Researcher: The target is a DUF465 domain-containing protein from Leucothrix: MKLKKLIETADTLFNTEESDRNKRKKNIKKVLKKLRKQQSKLTESLSDNEIDSESRETIEKKLALTKMHRQNGVDILKEMKAESAESSAEESK

The starting binder is a nanobody: QVQLVESGGGLVQVGGSLRLSCVVSGSVSRLYFIGWYRQAPGKRREMVADIFGESKITYAGSVKGRFTISRDNAKKTSYLQMNNVKPEDTGVYYCRLIYSDSYWGQGTQVTVSS

Co-folded model of the target and the binder:
Amino acid sequence: MKLKKLIETADTLFNTEESDRNKRKKNIKKVLKKLRKQQSKLTESLSDNEIDSESRETIEKKLALTKMHRQNGVDILKEMKAESAESSAEESK
Amino acid sequence: QVQLVESGGGLVQVGGSLRLSCVVSGSVSRLYFIGWYRQAPGKRREMVADIFGESKITYAGSVKGRFTISRDNAKKTSYLQMNNVKPEDTGVYYCRLIYSDSYWGQGTQVTVSS
């Protein structure tokens, strides 16, 4: 999956409500796996000492953006886990 | 087909204020990285201010305390409020978006006169 389509998918998925919690969790995990792969590709590109300074700066910003999307997806999964635990505690009272 | 359009540039007196706007169009939901850069005649383009993620704001030292960057994700717009402007603030101001790629506007001229 090309970086453009992956970023668009992450942007849409993380900013759109989905009523099926299991489906949303699965989709977020799938996107996180792909973002991790893209992060590795971008990191490897930066190990090339012969890229010019403008290209290096652009790759660094794309890497930072990719890391941010990964953190956003992780944060959403954390919130979903916390909400599930709260609901279970309330039902047991 | 992401496009960025700056506006609000013009002539301003030393010590005055000016507000620049950058409207982003295309298939972009949120402005995860939006920044302002400037280029004076004979100089390299330099960062002025940017916003990264939810709230990380960075300013160039030369504008800190005088300029304020803001972002409205619903309007897909970034603003640069320029206060207490100085002659060295003269130049062409560009907005920059990092989304899937790096995108630039065409720029808006700011001229500070005494």

Where do they meet?

Modeller: On target helices, where a largely nonpolar patch of A64, L65 and M68 lies among charged residues such as K4, D11, E57, K61 and K62. All three binder CDR loops take part, and numbering is sequential along each chain. Every structure and outcome here is computed rather than measured.

Researcher: Take F33M, F52V, R96K and D101N. Binder F33 rests on target K61 and F52 on the nonpolar patch, while R96 and D101 form salt bridges with target E57 and K62. Does this mutant retain less predicted affinity than the starting sequence?

Modeller: Yes, it is predicted to retain less, so the start remains the parent sequence. No reliable pose emerges, and the four mutations cannot be separated.

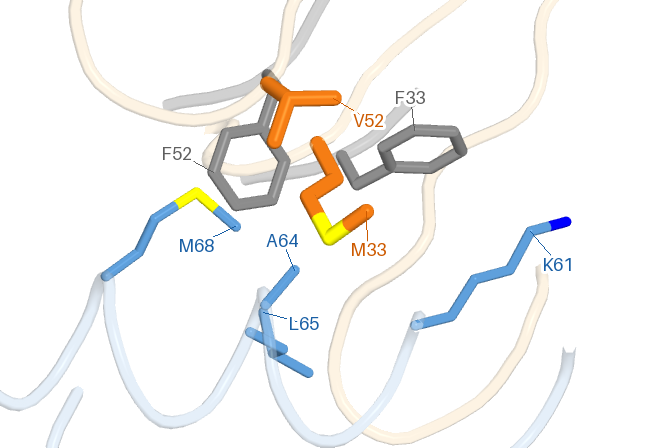
F52V and F33M beside target K61, A64, L65 and M68, with old side chains gray, new ones orange and target residues blue. In every panel, a dashed line is a polar contact in that particular model; the text follows the consensus of the predictions, so the two can differ.

Researcher: Could R96T alone, replacing target E57's salt-bridge partner, weaken the interaction?

Modeller: Yes, it is expected to weaken it. The placement is uncertain, but threonine presumably lacks the reach and charge to pair with E57.

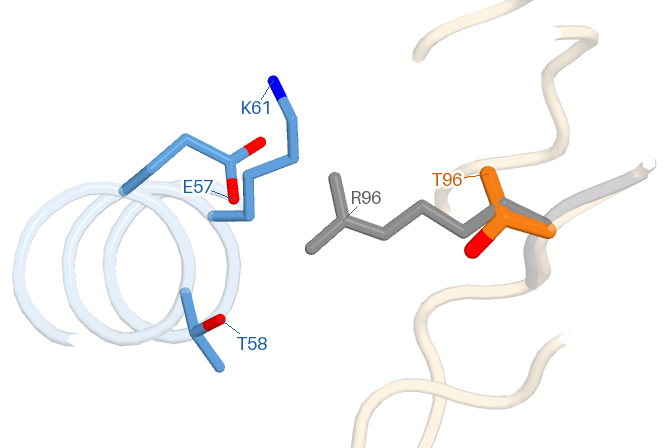
R96T laid onto the parent's pose, near target E57, T58 and K61.

Researcher: Categorise Y32W, F33L, R96H and I98L together. Binder Y32 hydrogen-bonds to target N15 and touches L65, M68 and H69; F33 and I98 meet target K61, and R96 pairs with E57.

Modeller: Affinity-reducing, by prediction. There is no dependable arrangement to inspect, though losing arginine's charge may again contribute.

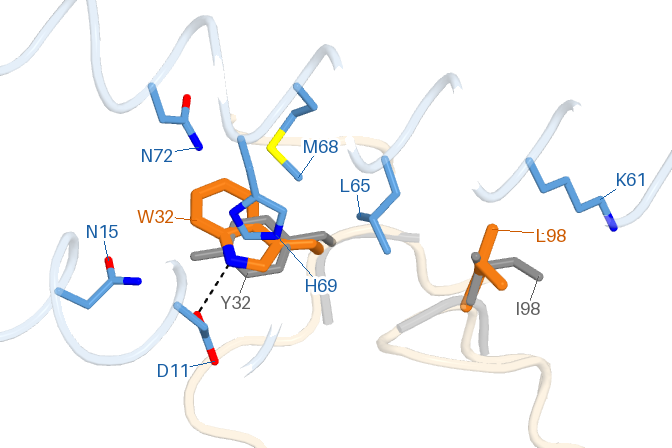
Y32W and I98L among target N15, K61, L65, M68 and H69.

Researcher: Explain what I98W, Y99N and D101G do. Binder I98 meets target K61 and D101 pairs with K62, while Y99 lies against target I7, E8 and D11, hydrogen-bonding to D11.

Modeller: They impair predicted binding and leave the pose unresolved. Crowding at 98, a lost ring or a lost charge could each matter.

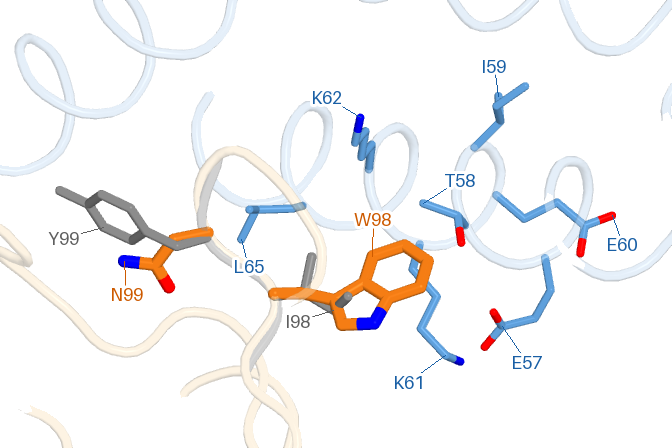
Y99N and I98W laid onto the parent's pose, near target E57, K61, K62 and L65.

Researcher: Do V28I, S29G and F33W do anything to binding? Binder V28 grazes target D11, S29 hydrogen-bonds to it through backbone and side chain, and F33 rests on target K61.

Modeller: Yes, they strengthen predicted binding, and this becomes the parent sequence. I28 has no steady contact, G29 keeps the backbone bond, and W33 stays on K61. The broader ring may cover lysine's hydrocarbon stem better, though no mutation is isolated.

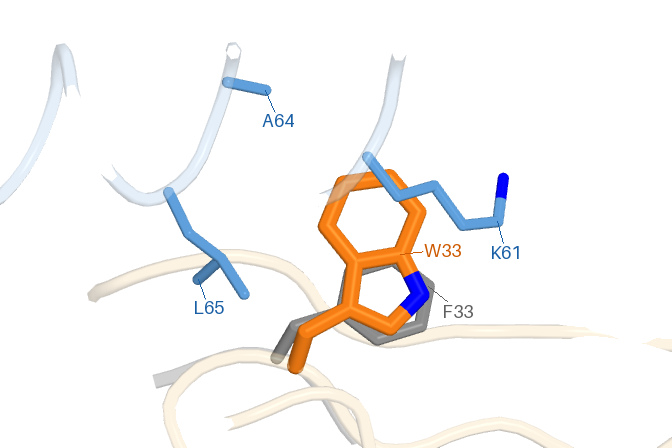
F33W beside target K61, A64 and L65.

Researcher: Binder I98 now sits against target K61 and L65. Does the I98L mutant retain less predicted affinity than the parent sequence?

Modeller: Yes, far less is predicted, with no trustworthy pose. Leucine matches isoleucine in size, so the position of the branch probably matters.

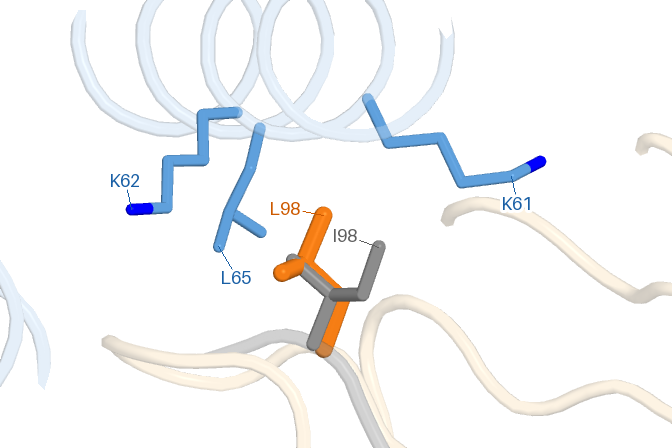
I98L beside target K61, K62 and L65.

Researcher: Could R30Y, F52I, G53F and S102N weaken the interaction? Binder F52 covers the nonpolar patch; R30 only brushes target D11 and N15, as G53 does M68 and S102 does T58.

Modeller: Yes, a large weakening is predicted. With the geometry unsettled, contacts cannot explain it, although a bulky ring replacing glycine might distort CDR2.

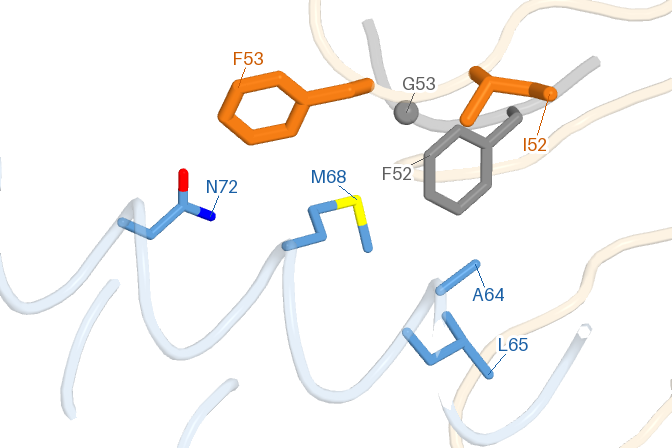
F52I and G53F near target A64, L65, M68 and N72.

Researcher: Categorise Y99A, which removes the ring lying on target I7, E8 and D11.

Modeller: Predicted to be affinity-reducing. A99 only skims target I7 and L65. Binder S100 loses I7 and D101 loses its K62 salt bridge, although R30 gains a hydrogen bond to target N15 and Y37 meets E57. Alanine may be too small to support CDR3 here.

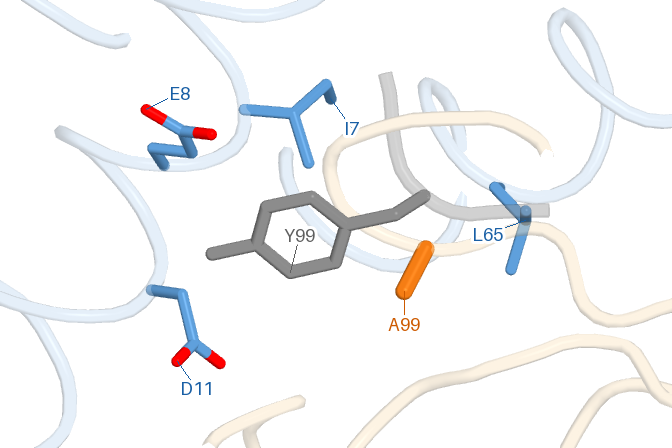
Y99A beside target I7, E8, D11 and L65.

Researcher: Explain the effect of Y32R, S100E and Y103K. Binder Y32 hydrogen-bonds to target D11 and N15 and touches M68 and H69. S100 rests on target K4 and I7, and Y103 grazes K4.

Modeller: They greatly impair modelled binding, and no clear pose forms. The new charges may be costly to bury, particularly near target M68 and I7.

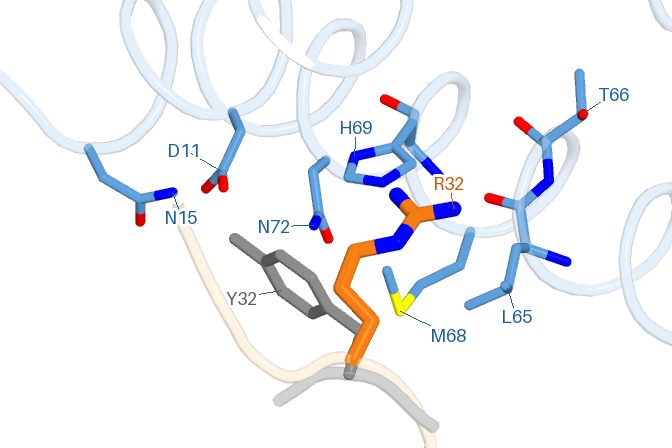
Y32R laid onto the parent's pose, near target D11, N15, M68 and H69.

Researcher: Do G29D, Y32E, Y99E and S100T change anything? Binder G29, Y32 and Y99 all hydrogen-bond to target D11, and S100 touches target K4 and I7.

Modeller: Yes, they sharply weaken predicted binding. The placement is unreliable, but added carboxylates around the acidic D11 and E8 would plausibly be repelled.

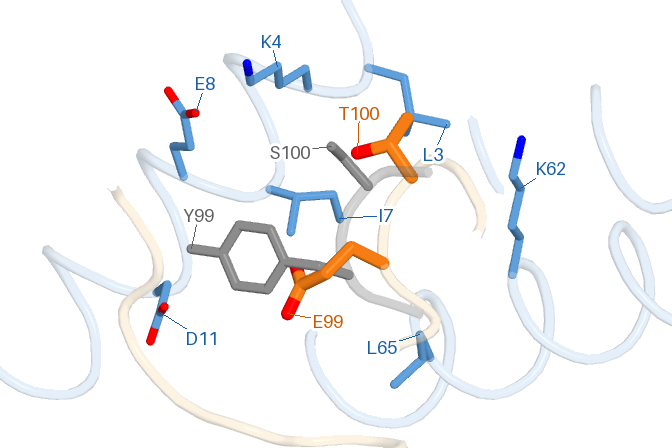
S100T and Y99E laid onto the parent's pose, near target K4, I7, E8 and D11.

Researcher: Take F52L, S55G, Y99M and S102D. Binder F52 covers the nonpolar patch, S55 has no steady partner, Y99 lies on target I7, E8 and D11, and S102 brushes T58. Does this mutant retain less predicted affinity?

Modeller: No, it is predicted to hold more, and becomes the parent sequence. L52 keeps target L65 and M68, G55 stays free, M99 skims L65 and D102 brushes T58. Binder I98 loses L65, and D101 its K62 salt bridge. These sparser contacts do not explain the gain.

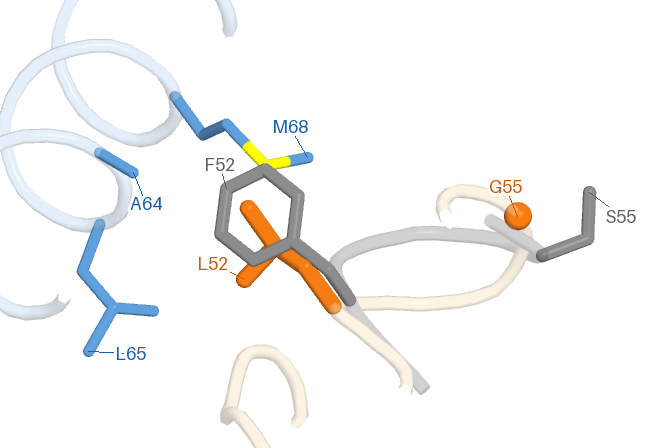
F52L and S55G with target A64, L65 and M68.

Researcher: Binder K56 makes no lasting target contact. Could K56L weaken the interaction?

Modeller: Unlikely; it is predicted to strengthen it greatly, giving a new parent sequence. L56 only grazes target M68, but binder L31 gains a backbone hydrogen bond to D11 and packing against L65, and M99 reaches I7. Removing a charge beside the nonpolar patch may let the loops settle better.

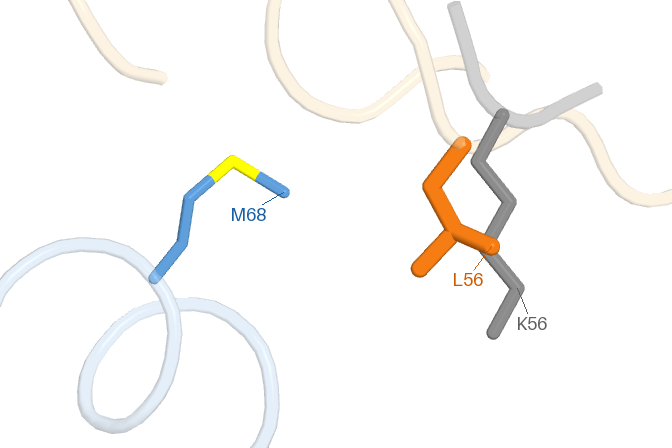
K56L beside target M68.

Researcher: Categorise R30N, L56I and R96Y. Binder R30 has a backbone hydrogen bond to target D11 and touches N15, L56 grazes M68, and R96 pairs with E57 and hydrogen-bonds to T58.

Modeller: Strongly affinity-reducing in the prediction, with no credible pose. Losing the salt bridge is a plausible contributor, as with R96T.

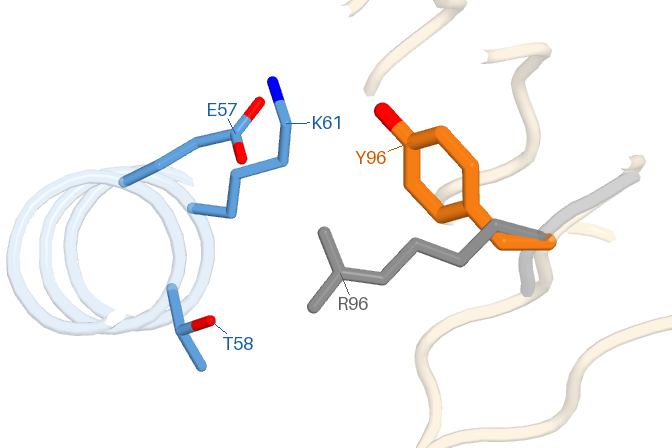
R96Y laid onto the parent's pose, near target E57, T58 and K61.

Researcher: Explain what R30S, W33F and M99Y do. Binder R30 meets target D11 and N15, W33 covers K61 and A64 and hydrogen-bonds to K61's backbone, and M99 lies on I7 and D11.

Modeller: They impair predicted binding. S30 barely reaches its partners, F33 keeps only K61 packing, and Y99 touches I7 and E8 and bonds to D11. Binder R45, S100 and D102 gain target E54, I7 and T58 respectively, but L31 loses D11 and L65, and D50 its K61 salt bridge. The losses apparently outweigh the gains.

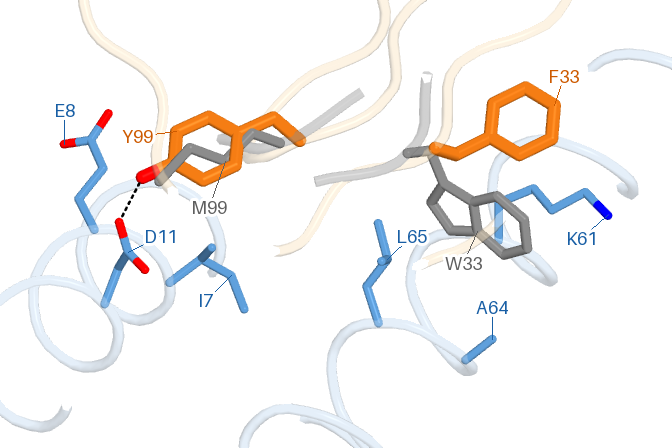
M99Y and W33F near target I7, E8, D11, K61 and A64.

Researcher: Do L31I, D50S, L56I and M99Q affect binding at all? Binder L31 bonds to target D11 and nestles against L65, M68 and H69. D50 pairs with K61, L56 grazes M68, and M99 covers I7 and D11.

Modeller: Yes, predicted binding is far weaker, and the pose is undetermined. Altered branching at 31 or the missing charge at 50 might contribute.

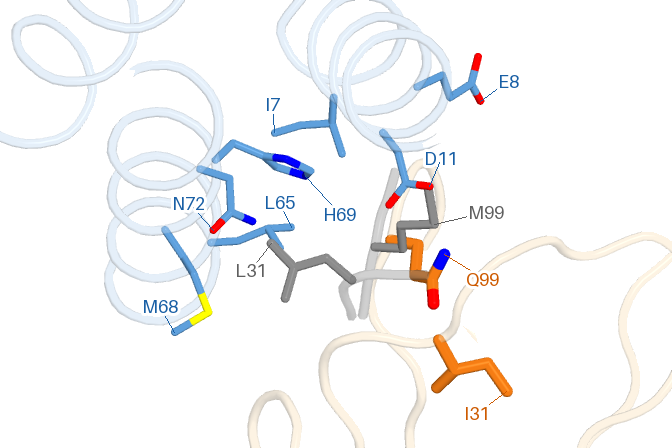
M99Q and L31I laid onto the parent's pose, near target I7, D11, L65, M68 and H69.

Researcher: Take G29I, Y32N and I98M. Binder G29 and Y32 now just brush target D11 and L65 respectively, while I98 presses on K61 and K62. Is less affinity expected?

Modeller: Yes, far less is expected. No firm pose shows why, though I98L already suggests that position 98 is sensitive to shape.

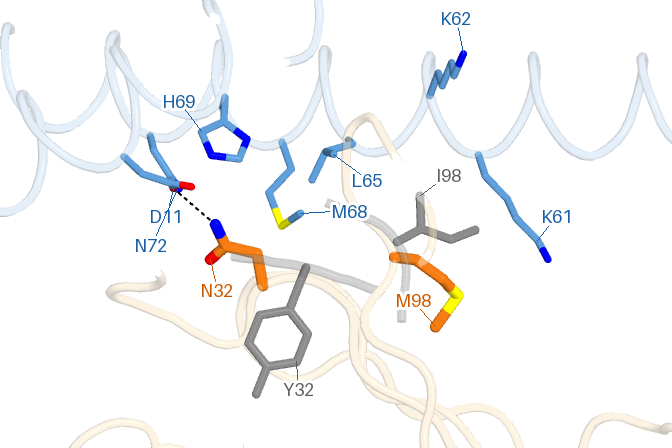
Y32N and I98M near target D11, K61, K62 and L65.

Researcher: Could R30S, W33F, L52F and D101S weaken the interaction? Binder R30 meets target D11 and N15, W33 holds K61 and A64, L52 covers the nonpolar patch, and D101 forms a salt bridge with K4.

Modeller: Yes, a large weakening is predicted, so the parent sequence stays. S30 hydrogen-bonds to D11 and N15, both phenylalanines keep the packing, and binder R45 pairs with target E54. However, F33 lacks tryptophan's hydrogen bond, S101 only skims K4, L31 loses D11 and L65, and M99 loses I7. Those losses together probably cost more.

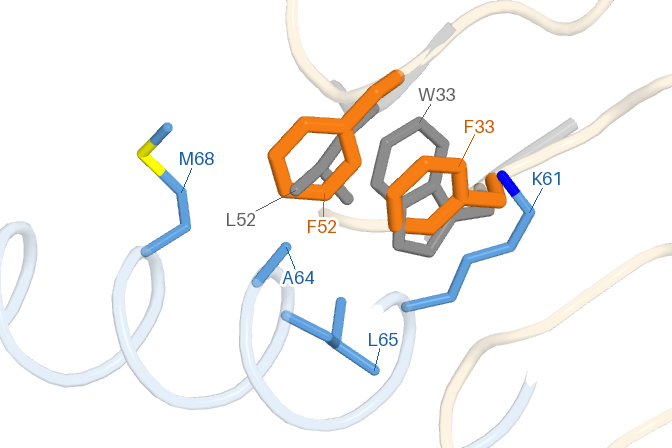
L52F and W33F beside target K61, A64, L65 and M68.

Researcher: Which design comes out best overall?

Modeller: The one carrying V28I, S29G, F33W, F52L, S55G, K56L, Y99M and S102D. Its interface is confidently modelled, and its predicted binding is far better than the start's: QVQLVESGGGLVQVGGSLRLSCVVSGSIGRLYWIGWYRQAPGKRREMVADILGEGLITYAGSVKGRFTISRDNAKKTSYLQMNNVKPEDTGVYYCRLIMSDDYWGQGTQVTVSS

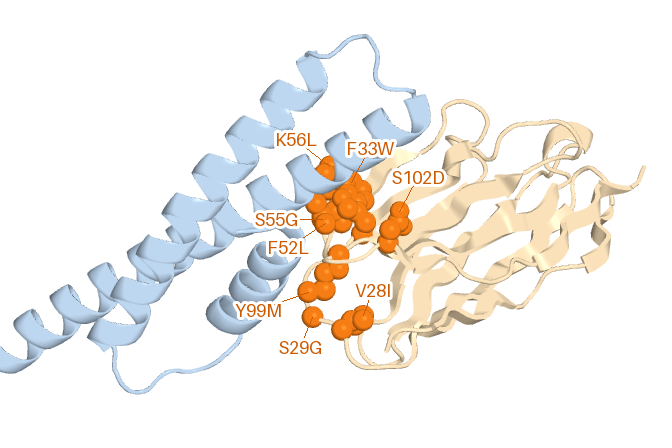
The final complex, with the target pale blue, the binder pale orange and side chains that differ from the start as orange spheres.

Researcher: What does this target want from a binder?

Modeller: The predictions favor a nonpolar centre ringed by matched charges. Binder leucines 31 and 52 cover target L65 and M68, with leucine preferred over lysine nearby at 56, the only gain traced to a single mutation. Binder W33 and I98 lie against target K61, and M99 covers I7. Around them, binder R96, D50 and D101 pair with target E57, K61 and K4, while binder positions 30 and 31 make backbone hydrogen bonds to D11.

Single mutations argue against threonine at 96, leucine at 98 and alanine at 99. Combined mutants suggest, less firmly, keeping tryptophan at 33 and avoiding acidic side chains facing target E8 and D11.